Substitutions in a minibinder against 5-hydroxyisourate hydrolase

The target is 5-hydroxyisourate hydrolase from a bdelloid rotifer, an enzyme of uric acid breakdown, and the binder is a 90-residue miniprotein.

Target sequence: MAKTLTTHILDLSCGRPAANVPVRVENFINGEWILMPTTATKTNDDGRAFDLVPIEKWQPGRWRLIFDIDSYMPDGFFPSVTIEFCTKDTAHYHVPLLLNKFGYSTYRGS

Starting binder sequence: GRARVTIGAFPLDDGSYLVYVLIEIEGSARILVAIVRSPRPSPLVFTDVRGEIVEEDVRREVERASRKFPALEFDLDARDGRYTLRVSRR

Backbone model:
Amino acid sequence: MAKTLTTHILDLSCGRPAANVPVRVENFINGEWILMPTTATKTNDDGRAFDLVPIEKWQPGRWRLIFDIDSYMPDGFFPSVTIEFCTKDTAHYHVPLLLNKFGYSTYRGS
Amino acid sequence: GRARVTIGAFPLDDGSYLVYVLIEIEGSARILVAIVRSPRPSPLVFTDVRGEIVEEDVRREVERASRKFPALEFDLDARDGRYTLRVSRR
């Protein structure tokens, strides 16, 4: 249906998606980070999380994705990864995480 | 130390591929990424500044990736510690 924010975690060390990784989304509103209510709290078997922000709260603004890496990759360098970004409209935004034990990358995908 | 080189890809929803080179050494990593969607080759370029990359390891990874992802073509040029991996979508 209408998409707001999605992510995809790819484990580059093994070439597989990262399943069951907890994900949270926060919106920066009036000087505070406000946690978004979401039905998806972990990535699925394909390493994806959908519907991270309810459509009624999806607005241009300052956002961050917070990934709990420690539950997935406890022997890595990062206990968590936070990706802050801005949106300019209510279109769909896809923000994937390319992950390995000692590094990560992100970008705006499709 | 000797770097571990991984070359891999993920099919994306629109029919393109996210292609990557991961170079891991002693608690650190370098990552190169390209989105490959057409027969026009996309280059991924990396340099072995410290002599940690074994060319044969890279060539084996290219062969593995070529077999695993038949929709992609890989072409490696390796000269003087500089590697250019050109990747295209069939």

The site is formed mainly by two stretches of target strand and loop, L10 to P17 and L98 to S110, with R48 nearby. At the start, binder F10 on strand 1 lies against target L10, L12, G15 and R16, and binder D13 forms a salt bridge with target R48. From strands 2 and 3, binder Y20, L22 and I31 gather around target L12, while binder L18 and V33 meet target L98.

All structures here are computed, and each change in binding is a prediction model's assessment of the interface, not a measurement. Each trial modifies the working design, the best so far, and is compared with it.

1. I25→Y and D75→E together give a better predicted binder. Neither position, on binder strands 2 and 5 respectively, keeps a consistent contact with the target before or after. The contacts therefore do not explain the gain, and neither substitution can be credited alone. Both enter the working design.

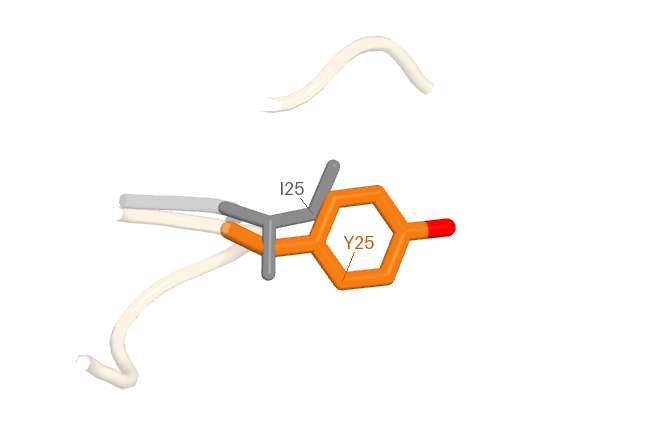
Close-up of I25→Y, with the old side chain gray and the new one orange; target residues, blue in close-ups, are too distant to appear here. The close-ups each come from a single predicted structure, whose polar contacts are dashed; the text follows the consensus of the predictions, so the two can differ.

2. E24→G, on strand 2, is predicted to bind much more weakly. The glutamate rests against target N100 and hydrogen-bonds to it, whereas the glycine variant cannot be placed reliably on the target. Losing that bond may be responsible, and glycine may also loosen the strand. E24 stays.

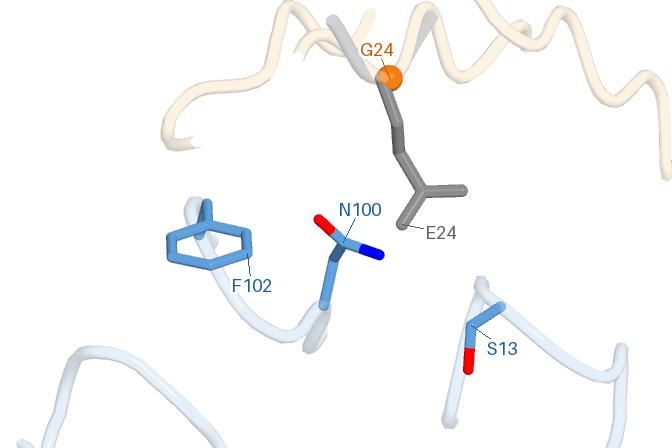
E24→G beside target S13, N100 and F102.

3. G27→R, in a binder loop, leaves predicted affinity about the same. Arginine lies against target F102, which glycine only grazes, and binder E24 gains a hydrogen bond to target S13. Binder A29 loses its own contact with F102, however, so the changes may cancel. The substitution is not kept.

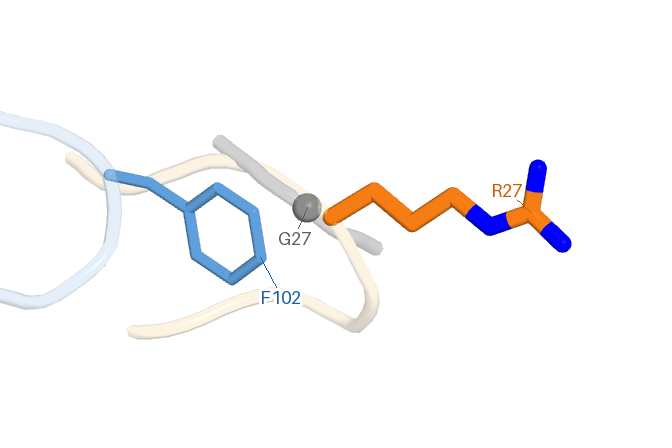
G27→R with target F102.

4. L12→E, on binder strand 1, has a positive predicted effect. The leucine has no lasting partner on the target, while glutamate hydrogen-bonds to target Y107, whose hydroxyl is a natural donor for a carboxylate. Binder L22 and E24 also pick up target S13, although binder D13 loses its salt bridge to R48. The new contacts appear to outweigh that loss, and E12 is carried forward.

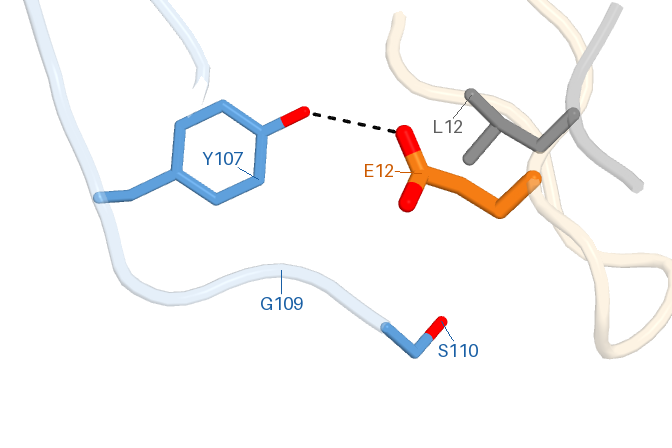
Binder L12→E near target Y107, G109 and S110.

5. With L18→Y, on strand 2, predicted affinity is lower. Tyrosine covers the same target residues as leucine, L98 and Y107, while binder F10 gains contact with L98 and binder E12 bonds to the backbone of target S110. These contacts do not account for the decline, though the larger, more polar ring may fit less comfortably. The working design retains L18.

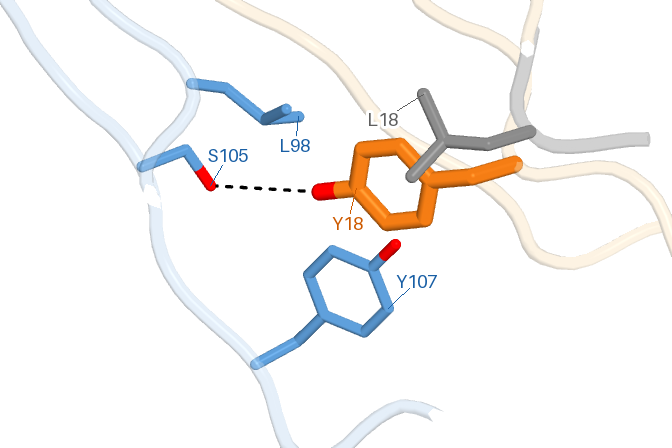
L18→Y among target L98, S105 and Y107.

6. F10→W, on strand 1, is predicted to bind about equally well. Phenylalanine sits on target L10 and G15; tryptophan keeps L10, exchanges G15 for H8 and P17, and hydrogen-bonds to H8. Either aromatic ring seems able to cover this patch, and the added bond brings no evident advantage. F10 remains.

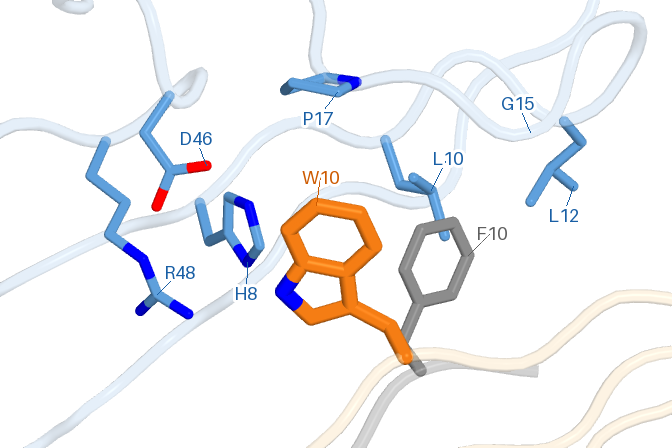
F10→W with surrounding target residues, including H8, L10, G15 and P17.

7. The predicted effect of R4→Q, on strand 1, is neutral. Arginine only brushes target S13, and glutamine makes no persistent contact, which suggests that this position contributes little to the interface. The working design is unchanged.

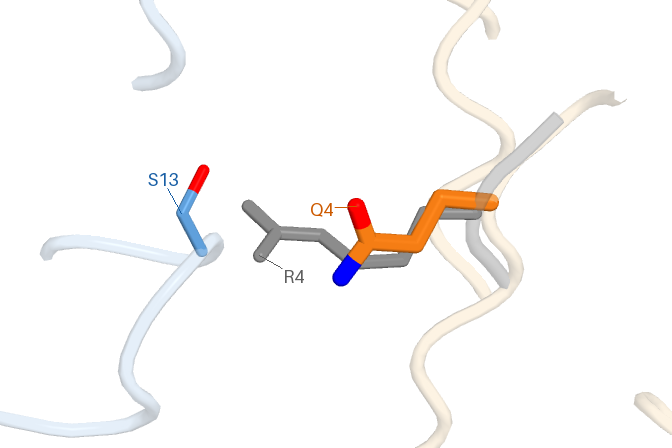
R4→Q near target S13.

8. E12→W makes a far poorer predicted binder. The glutamate's hydrogen bond to target Y107 gives way to glancing contacts with target H8, L10 and Y107, and binder E24 loses its bond to target S13. The indole apparently finds nowhere to bury itself, so its bulk does not repay the lost polar interactions. E12 is retained.

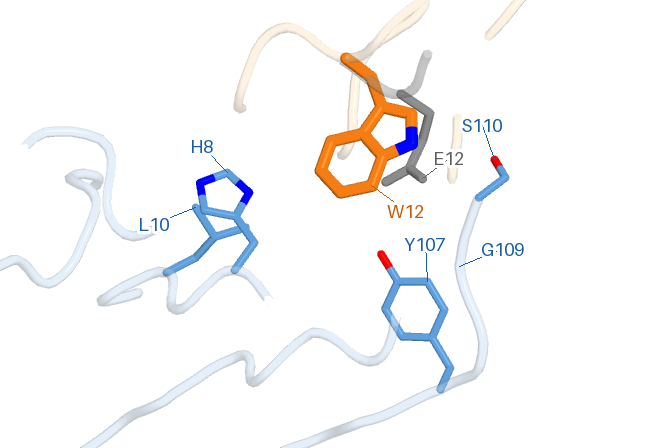
E12→W with target H8, L10, Y107, G109 and S110.

9. Y20→L, on strand 2, is predicted to bind much worse. Tyrosine both presses against target L12 and hydrogen-bonds to its backbone. With leucine, no dependable model of the complex emerges, so there are no new contacts to inspect. Probably the shorter aliphatic side chain replaces neither the ring's surface nor the hydroxyl, and Y20 stays.

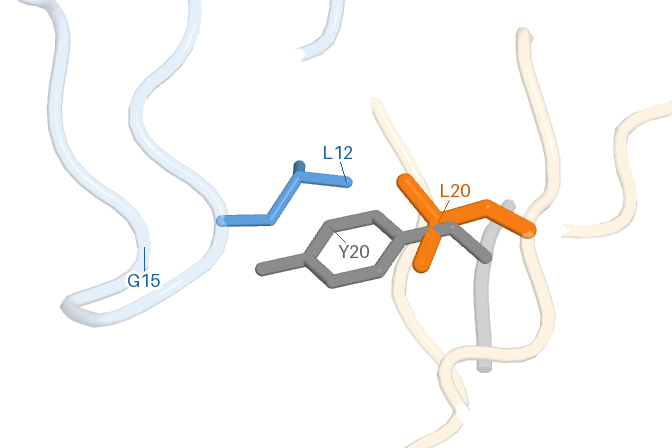
Y20→L beside target L12 and G15.

10. F10→R has a strongly negative predicted effect. Arginine leans on target H8 and hydrogen-bonds to H8 and Y107, and binder E12 and D13 gain contacts around target Y107 and S110. But the ring's packing against target L10 and G15 disappears, along with binder Y20's bond to the target backbone and binder L22's contact with target S13. Polar contacts seem a poor exchange for aromatic cover of L10, and the substitution is dropped.

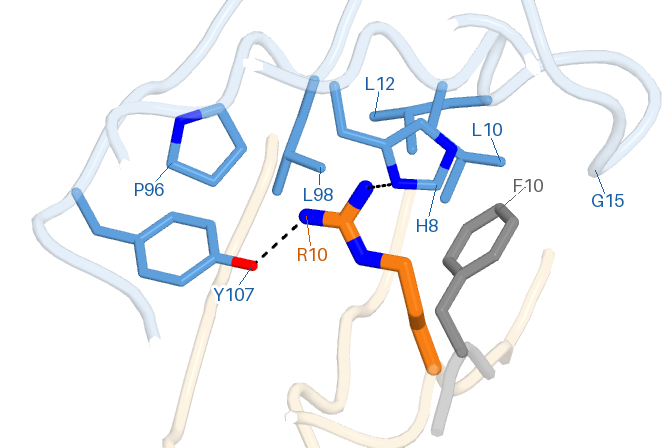
F10→R with nearby target residues, including H8, L10, G15 and Y107.

11. E24→D lowers predicted affinity. Glutamate hydrogen-bonds to target S13 and N100, whereas aspartate only skims those two and F102; binder L22 also loses touch with S13. The charge is the same but the side chain is one methylene shorter, so reach is the likely issue, consistent with the glycine result. The working design keeps E24.

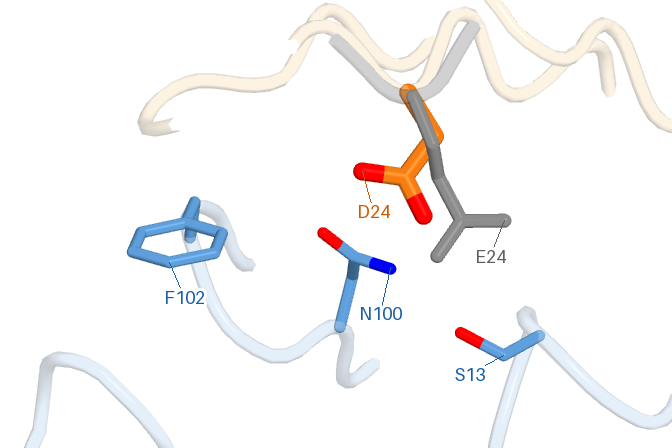
E24→D facing target S13, N100 and F102.

12. Y20→F is predicted to bind more weakly. The ring still rests on target L12, but without a hydroxyl it cannot bond to that residue's backbone. Binder F10 gains contact with target L12, and binder L22 loses target S13. Set beside the larger decline with leucine, this suggests that ring and hydroxyl both contribute. Tyrosine is kept.

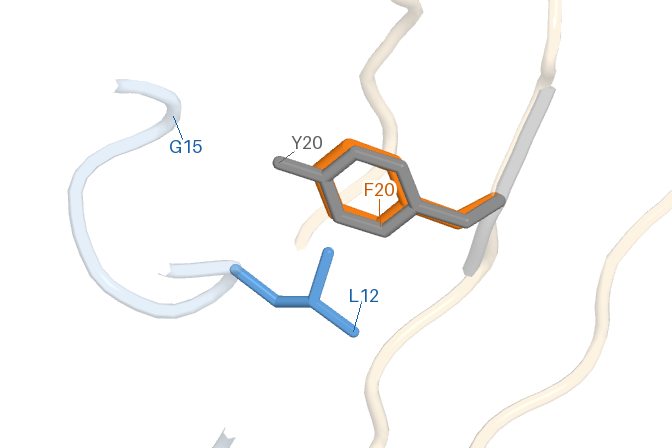
Y20→F next to target L12 and G15.

13. L22→D, on strand 2, gives a poorer predicted binder. Leucine touches target L12, S13 and N100; aspartate keeps L12 and N100 and adds a hydrogen bond to the latter. Meanwhile binder E24 lies against N100 but no longer bonds to it, and binder Y20 loses its bond to the target backbone. The new carboxylate may compete with E24 while placing charge beside a nonpolar target side chain. L22 stays.

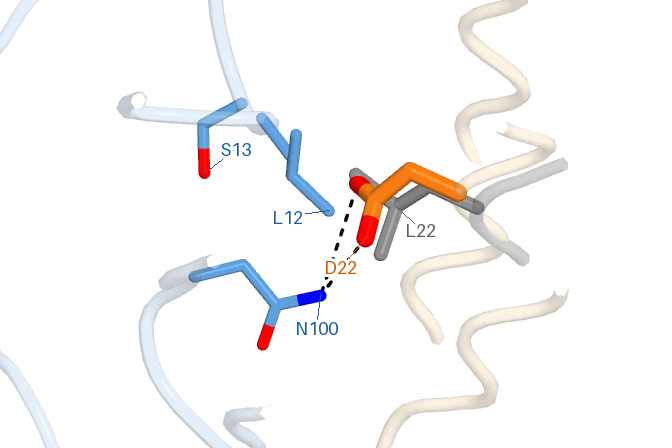
L22→D with target L12, S13 and N100.

14. V33→H, on strand 3, is predicted to bind more tightly. Valine scarcely reaches target L98, whereas histidine settles against L98 and Y107 and hydrogen-bonds to target S105. The salt bridge from binder D13 to target R48 also returns. An imidazole plausibly suits this mixed surface, offering a flat face for packing and a nitrogen for the serine hydroxyl. H33 joins the working design.

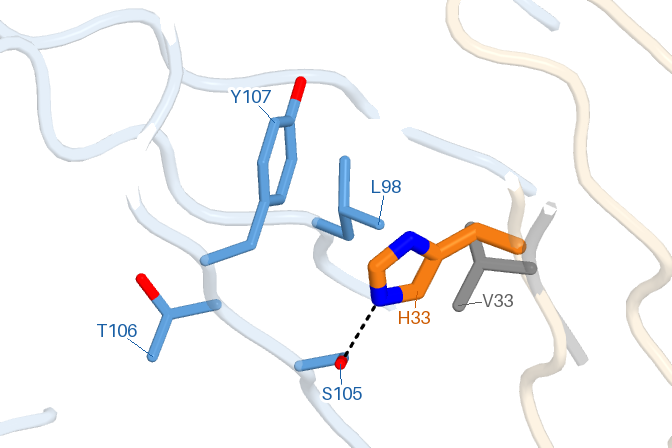
V33→H alongside target L98, S105, T106 and Y107.

15. After L18→V, predicted affinity is essentially unchanged. The smaller side chain holds on to target Y107 but gives up target L98, which may matter little now that binder H33 covers it. Valine is thus tolerated where tyrosine, tried before H33 was present, is unfavorable. The working design continues with leucine.

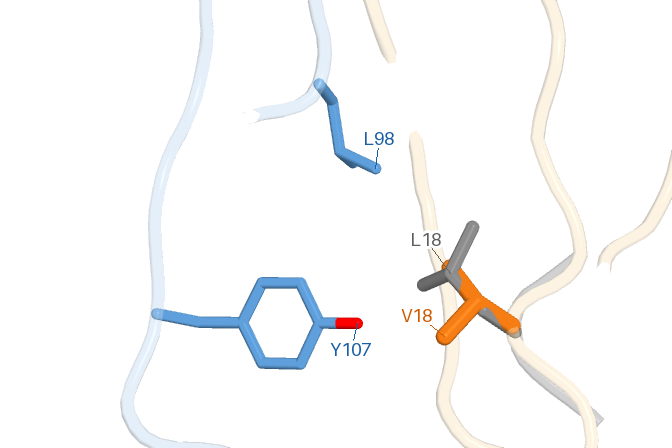
L18→V with target L98 and Y107.

16. T6→S on strand 1 and G27→R in the loop together have no appreciable predicted effect. Serine loses threonine's faint contacts with target L12 and S13, and arginine here, like glycine, only grazes target F102. Binder D13 switches its salt bridge from target R48 to K3. Binder Y20 also loses its bond to the target backbone, a caution against attributing too much to that bond alone. Neither substitution is kept.

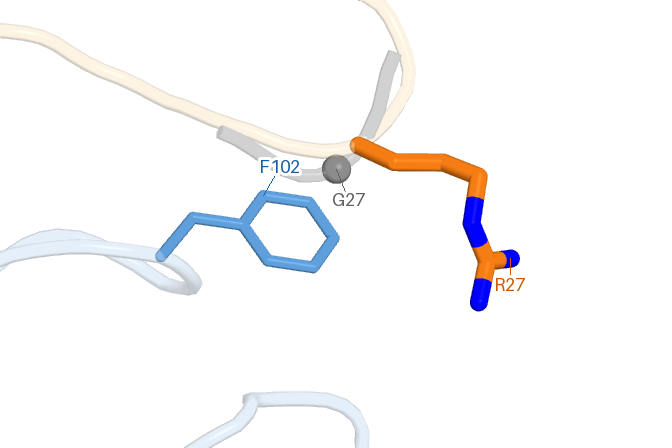
G27→R beside target F102.

The best design overall is the one from trial 14, carrying L12→E, I25→Y, V33→H and D75→E. It is predicted to bind far better than the starting design, and its interface is modelled with confidence.

Final binder sequence: GRARVTIGAFPEDDGSYLVYVLIEYEGSARILHAIVRSPRPSPLVFTDVRGEIVEEDVRREVERASRKFPALEFELDARDGRYTLRVSRR

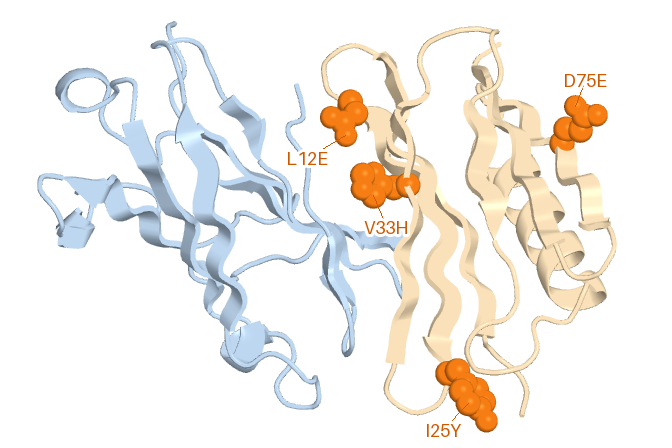
The whole final complex, with the target pale blue, the binder pale orange and the side chains that differ from the start as orange spheres.

Against this target, the predictions favor a sheet that covers the nonpolar target residues L10, L12 and L98 and adds well-placed hydrogen bonds around them. Binder position 10 is best aromatic, with phenylalanine or tryptophan over target L10. Tyrosine is preferred at binder position 20 and leucine at 22, both meeting target L12 alongside binder I31, which is untested. Position 18 accepts a modest aliphatic side chain, leucine or valine, against target Y107.

The favored polar partners are glutamate at binder position 12 for target Y107, glutamate at 24 for target N100, and histidine at 33, which bonds to target S105 while lying against L98 and Y107. The substitutions tried at binder positions 4, 6 and 27 make little difference, and the joint benefit of Y25 and E75 remains unexplained. The predictions argue against shortening binder E24, removing the ring or hydroxyl of Y20, putting arginine at 10 or aspartate at 22, and placing bulky aromatics at 12 or 18. A new hydrogen bond appears most useful where a side chain has little contact to lose.